# A nanobody against a pneumococcal sugar phosphate isomerase/epimerase

A leucine on one of the target's helices offers a greasy foothold beside charged neighbours. The target is a sugar phosphate isomerase/epimerase family protein from Streptococcus pneumoniae, and the binder is a nanobody, numbered sequentially along its chain. All structures are models, and their scores give predicted, unmeasured effects on binding.

Target: MLILYIPFMEGYEVPNLFSINIKKYAEAKDIFYRFLEICVLLNSKYLIMHGPLQNCDWDNSIDRIKFFISEAKKYNVDIAIENKDYTLFYCPKRIILLKEQLESDNWGFVLDFKSAWKANISLIDMVEAMGDRLLFSHVSFRDLENHKYGIPFQKFDKSVYEIFSYMKEKYKTPRYVIEVDLVESEIDIIRTISHVEELL

Starting nanobody: QVQLQESGGGLVQAGGSLRLSCAASGTSLTISIFGWYRQAPGKERELVAGIFDDGFTLYADSVKSRFTISRDNAKNTVYLQMNSLKPEDTAVYYCAALLERGDAPLYWGQGTQVTVSS

Here is the predicted structure of the unmutated complex.
Amino acid sequence: MLILYIPFMEGYEVPNLFSINIKKYAEAKDIFYRFLEICVLLNSKYLIMHGPLQNCDWDNSIDRIKFFISEAKKYNVDIAIENKDYTLFYCPKRIILLKEQLESDNWGFVLDFKSAWKANISLIDMVEAMGDRLLFSHVSFRDLENHKYGIPFQKFDKSVYEIFSYMKEKYKTPRYVIEVDLVESEIDIIRTISHVEELL
Amino acid sequence: QVQLQESGGGLVQAGGSLRLSCAASGTSLTISIFGWYRQAPGKERELVAGIFDDGFTLYADSVKSRFTISRDNAKNTVYLQMNSLKPEDTAVYYCAALLERGDAPLYWGQGTQVTVSS
């Protein structure tokens, strides 16, 4: 199943949701509410959030995430927390700790393949950590020889085959969104879609 | 609590224009967003255009450059100017409103039929 993904696209972030600067945080909250309203207009179920930078205070970050989840619930929107190599939520230990500290039924995770690879984290380990809170995955490929991640399909990758196989065993209806960088032509997209469909 | 009344629908030939209006009424209103949606027979309801209280707008790709959404905050009224109409624009058009923060459900009008003949 492919899911439409709106405007927390690559290169956009909700800036300063975890800032200690009062003015920047107030501005970030206004942007957050604007995106909740857009979700209502578009009947979008999810609002994707990347999480705090690694230098942010854990406890303050959790308190804010609880607040964002509570506010999103008023709009019937689920918060989808995406792993990023540069945030507090980069690894399985942090994902497990986050799950232990959050409640409510209107949140979960997005597994971003690129970010797990950039953090040198096993995709299977991330899926196990995310567990029943995994909502969908951002699928991409890599070129280990040239240290490129998050790219279109180029050649068979045992790790990608293994994660798709594992996902089919673990979940009844695993869901995927193709999210790739460095696209040179529509042929790159067509080949990537075809390969993902073979893995389903 | 909020009531929305559409007007301005009708039959028009392809290439023609229509202007839809929707007035909101209720006890005490601050409307964050107005939206226009449409539903063709056998299809799901889709967003056509949206407008925020600060004037920011969104459009479906299929209507971009042909349709213009606007609002009059003093009258709590939203408009949809539809130009260069095509038979594919034939649908029931619905007005929707979202109140200021803390009121998540959209309020809906009853709809107005727009029919574009070839």

That leucine, the target's Leu41, meets the nanobody's Ile33, Tyr37, Leu47 and Phe52. Every substitution below is in the nanobody, made on the running best and compared with it.

## Tryptophan in place of Phe56, threonine in place of Leu98

Phe56 in CDR2 grazes the target's Arg34, while Leu98 in CDR3 rests against its Glu37 and Val40. Does this pair improve predicted affinity?

No, predicted affinity drops. Tryptophan covers the target's Arg34 and Ile38, but threonine only brushes Val40, and the nanobody's Ser32 loses its hydrogen bond to Glu37. The losses may outweigh the added packing.

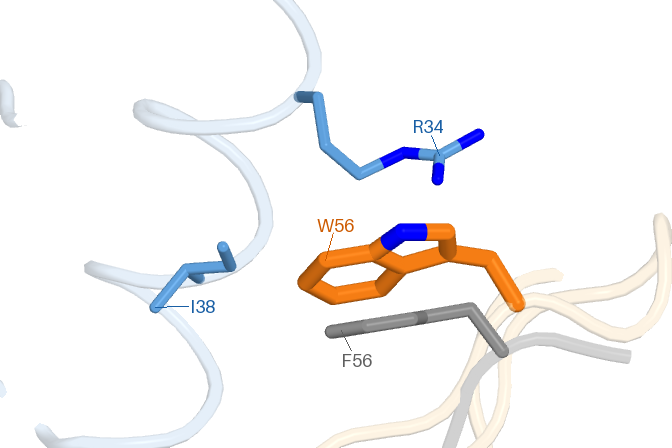
Tryptophan in place of Phe56 near Arg34 and Ile38, with the old side chain gray, the new orange and target residues blue. Throughout, dashed lines are the polar contacts of just the one model drawn; some don't hold up in repeat predictions, and the text doesn't count them.

## Phenylalanine in place of Ser32, leucine in place of Gly102

Ser32 in CDR1 hydrogen-bonds to the target's Glu37, and Gly102 in CDR3 skims its Tyr75. Is predicted binding increased, decreased or unchanged?

Greatly decreased, with no reliable pose. Phenylalanine cannot supply serine's hydrogen bond, and either larger residue might crowd the interface.

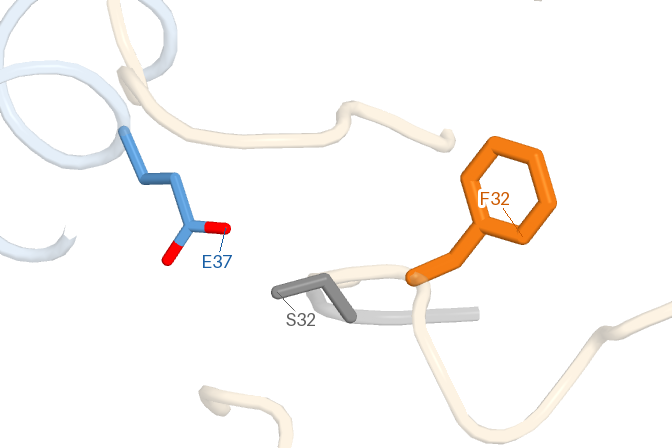
Phenylalanine in place of Ser32, overlaid on the earlier pose near the target's Glu37.

## Serine in place of Leu98, tyrosine in place of Arg101

Leu98 lies against the target's Glu37 and Val40; Arg101 in CDR3 lightly touches its Tyr33, Glu37 and Tyr75. Is this variant predicted to bind worse than the running best?

Yes, far worse, and the model cannot place it confidently. Losing either nonpolar bulk or positive charge could be responsible.

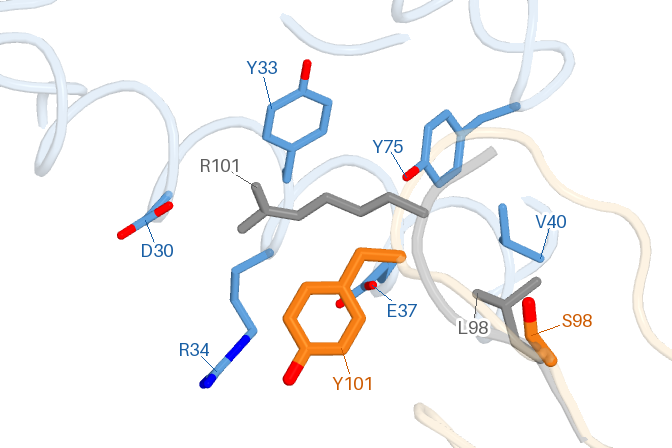
Serine in place of Leu98 and tyrosine in place of Arg101, overlaid on the earlier pose near the target's Tyr33, Glu37 and Val40.

## Glycine in place of Asp103

Asp103 in CDR3 makes no lasting target contact. Is modelled binding preserved, improved or reduced?

Improved, making this the running best. Glycine skims the target's Val40, Lys74 and Tyr75. The nanobody's Ser32 and Asp53 gain polar contacts with the target's Arg34, while Leu47 leaves its Leu42. Glycine's flexibility may let the loop settle closer.

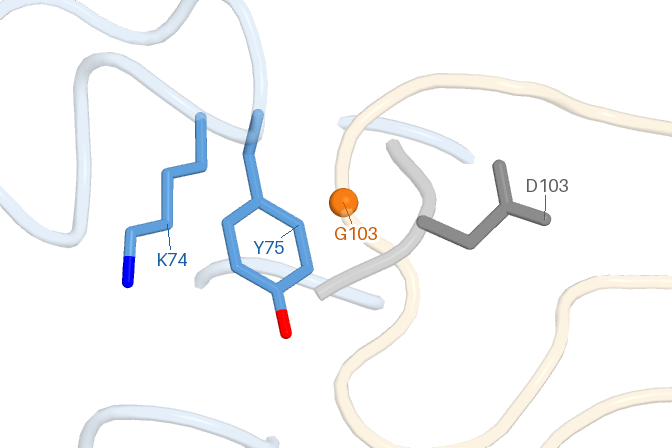
Glycine in place of Asp103 near the target's Lys74 and Tyr75.

## Aspartate in place of Phe52, phenylalanine in place of Gly103

Phe52 in CDR2 leans on the target's Arg34 and Ile38, and Gly103 grazes its Val40, Lys74 and Tyr75. Does predicted affinity improve?

No, it falls sharply, and no dependable pose emerges. Aspartate is probably a poor cover for nonpolar surface, and phenylalanine may constrain CDR3.

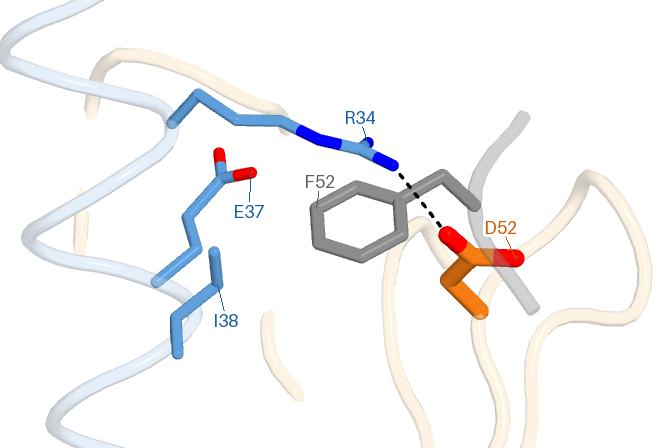
Aspartate in place of Phe52 near the target's Arg34, Glu37 and Ile38.

## Valine in place of Ile33, methionine in place of Leu106

Ile33 in CDR1 contacts the target's Glu37 and Leu41; Leu106 in CDR3 meets its Val40. How would the effect on computed binding be classed?

As an increase, and both are carried forward. Valine keeps the target's Leu41, while methionine spans Val40 and Leu41. The nanobody's Leu47 shifts from Leu41 to Leu42, Phe52 gains Glu37, and Phe56 settles on Arg34 as Ser32 and Asp53 release it. The pair may fit the helix more snugly, though neither can take sole credit.

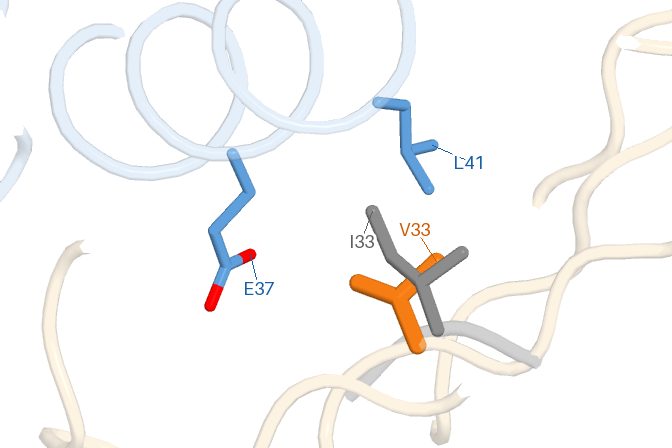
Valine in place of Ile33 near the target's Glu37 and Leu41.

## Threonine in place of Asp53, aspartate in place of Pro105

Neither Asp53 in CDR2 nor Pro105 in CDR3 steadily touches the target. Does this pair make a worse binder in the model?

No, it is predicted to bind better and becomes the running best. Neither new residue holds a target contact, so the contacts leave the gain unexplained.

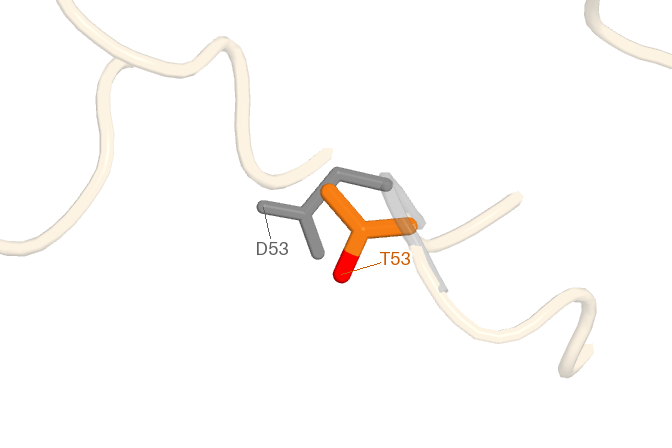
Threonine in place of Asp53, with no target residue close enough to draw.

## Isoleucine in place of Leu58, tyrosine in place of Leu98

Leu58 in CDR2 sits on the target's Ile38, and Leu98 now covers its Glu37, Val40 and Leu41. Is predicted binding preserved, improved or reduced?

Much reduced. Isoleucine only brushes the target's Ile38 and Leu41, while tyrosine keeps Glu37 and Val40 but trades Leu41 for Tyr75. Both leucines may simply fit this nonpolar patch better.

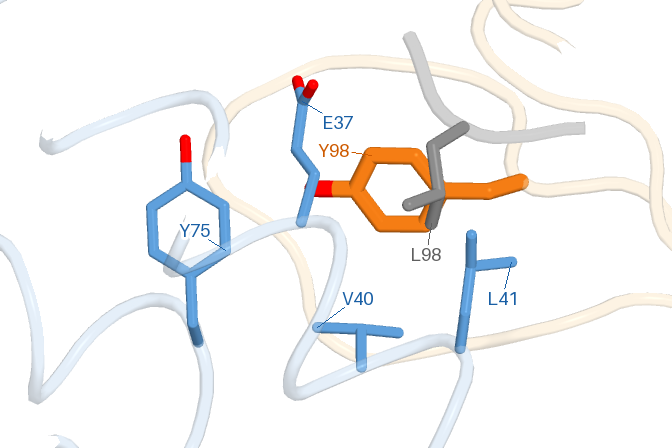
Tyrosine in place of Leu98 near the target's Glu37, Val40, Leu41 and Tyr75.

## Isoleucine in place of Asp54, glutamine in place of Gly103

Asp54 in CDR2 forms a salt bridge with the target's Arg34; Gly103 skims its Val40, Lys74 and Tyr75. Is affinity expected to improve?

No, predicted affinity drops. Glutamine presses against the target's Lys74 and Tyr75, but the salt bridge disappears. The nanobody's Phe56 also leaves Arg34, and Ala104 loses a backbone hydrogen bond to Lys74. The new packing apparently cannot repay these losses.

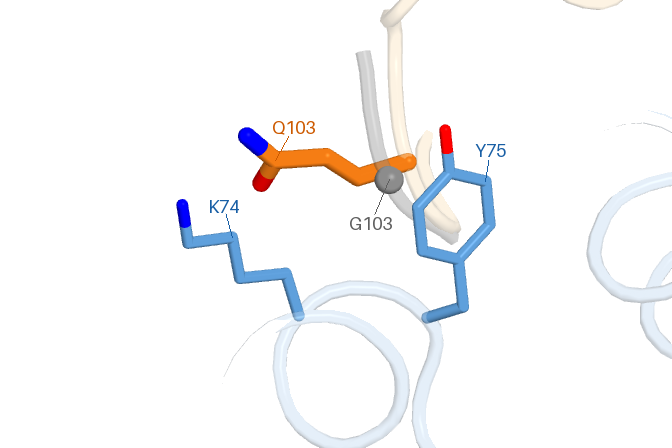
Glutamine in place of Gly103 near the target's Lys74 and Tyr75.

## Arginine in place of Leu99

Leu99 in CDR3 just reaches the target's Glu37. Is computed binding increased, decreased or unchanged?

Essentially unchanged, so leucine stays. Arginine also only grazes Glu37, forming no salt bridge despite the opposite charges.

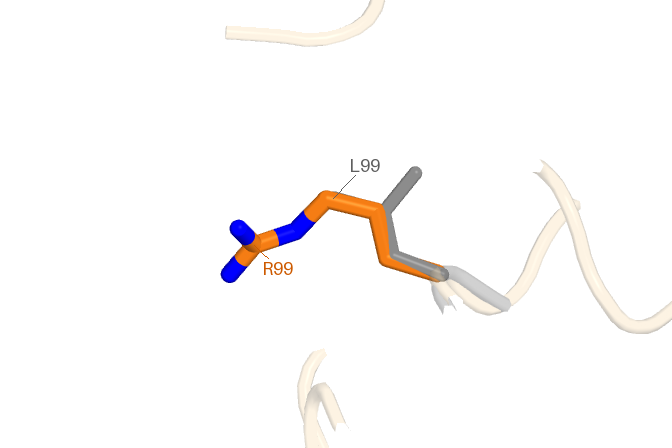
Arginine in place of Leu99, with no target residue close enough to draw.

## Isoleucine in place of Leu99

Leu99 still only brushes the target's Glu37. Is this variant a worse binder by prediction?

No, it is predicted to bind about the same and is not kept. Isoleucine makes the same faint contact, suggesting this side chain contributes little.

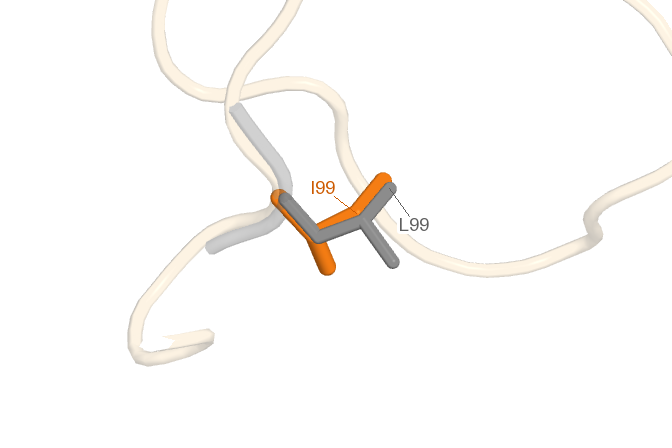
Isoleucine in place of Leu99, with no target residue close enough to draw.

## Asparagine in place of Val33, tryptophan in place of Met106

Val33 now touches the target's Glu37 and Leu41, and Met106 its Val40 and Leu41. Is modelled binding preserved, improved or reduced?

Severely reduced, with no trustworthy pose. A polar amide, a bulky ring or both could spoil the packing around the target's Leu41.

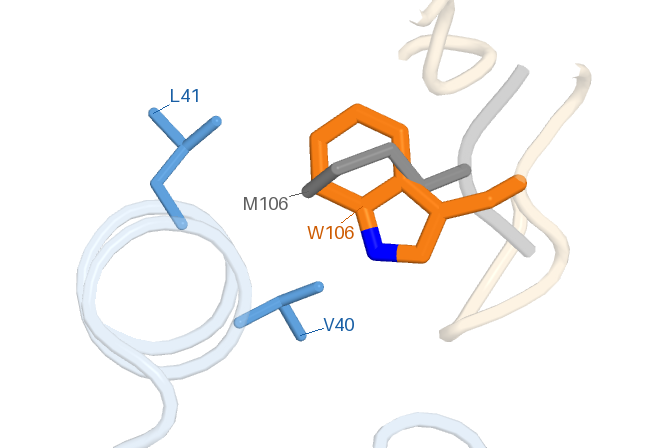
Tryptophan in place of Met106 near the target's Val40 and Leu41.

## Valine in place of Arg101, aspartate in place of Gly103

Arg101 now forms a salt bridge with the target's Asp30 and lies against its Tyr33; Gly103 grazes its Val40, Lys74 and Tyr75. Does predicted affinity improve?

No, it drops steeply. Valine keeps the target's Tyr33 but loses the salt bridge, and aspartate only skims Tyr75. The nanobody's Phe52 gains Leu41 as Leu98 loses it. Both substitutions plausibly hurt, since glycine alone outperformed aspartate earlier.

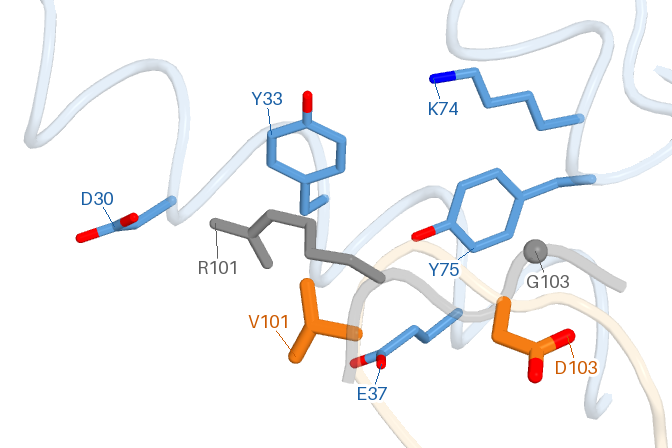
Valine in place of Arg101 and aspartate in place of Gly103 near the target's Asp30, Tyr33 and Tyr75.

## Methionine in place of Leu58, lysine in place of Ala104

Leu58 contacts the target's Ile38. Ala104 in CDR3 meets its Tyr75 and Asn76 and forms a backbone-to-backbone hydrogen bond with Lys74. Is predicted binding increased, decreased or unchanged?

Roughly unchanged, and the running best stands. These contacts all survive, probably because methionine remains nonpolar and a backbone bond needs no particular side chain.

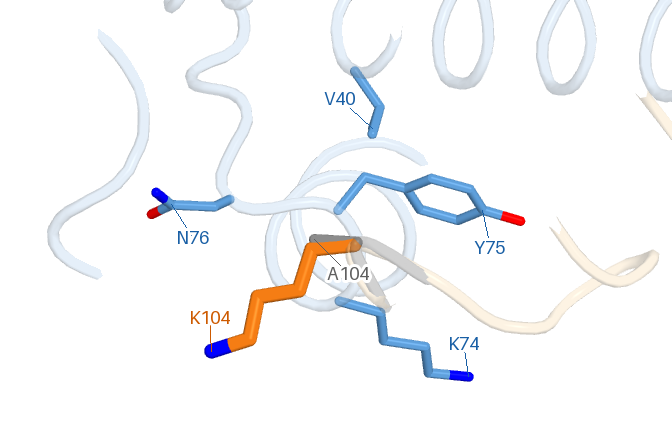
Lysine in place of Ala104 near the target's Lys74, Tyr75 and Asn76.

## Proline in place of Ala104

Ala104 bonds to the backbone of the target's Lys74 and touches its Tyr75 and Asn76. Is this variant expected to bind worse?

Yes, it is predicted to bind worse. Proline keeps the packing but loses the hydrogen bond, probably because it lacks the backbone NH that alanine and lysine share.

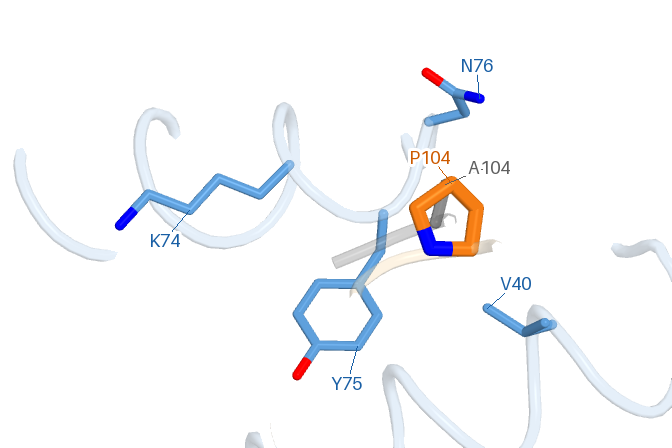
Proline in place of Ala104 near the target's Lys74, Tyr75 and Asn76.

## What does this target want?

The best design carries Val33, Thr53, Gly103, Asp105 and Met106. It has a confidently modelled interface and is predicted to bind far better than the start.

Final nanobody: QVQLQESGGGLVQAGGSLRLSCAASGTSLTISVFGWYRQAPGKERELVAGIFTDGFTLYADSVKSRFTISRDNAKNTVYLQMNSLKPEDTAVYYCAALLERGGADMYWGQGTQVTVSS

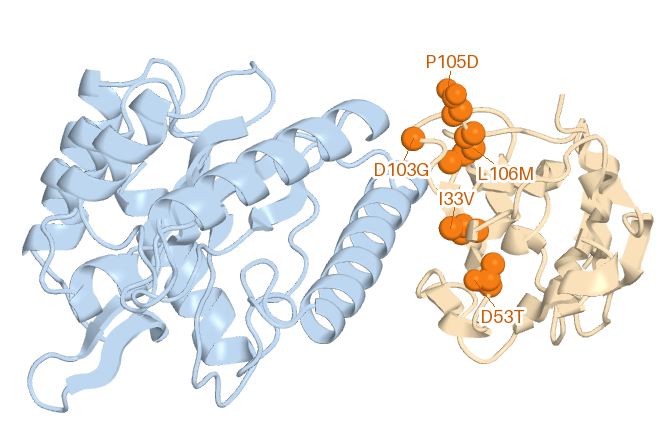
The final complex, with the target pale blue, the nanobody pale orange and changed side chains as orange spheres.

The predictions favor nonpolar cover for the target's Ile38, Val40, Leu41 and Leu42, supplied by the nanobody's Val33, Tyr37, Leu47, Phe52, Leu58, Leu98 and Met106. Around that patch, they favor Asp54 pairing with the target's Arg34, Arg101 with its Asp30, Ser32 hydrogen-bonding to its Glu37, and Tyr37 to its Leu41 backbone. In CDR3, they favor glycine at 103 and a free backbone NH at 104, while position 99 tolerates change.

They disfavor proline at 104 and, judging only from paired substitutions, broken salt bridges and polar or oversized replacements in the nonpolar patch.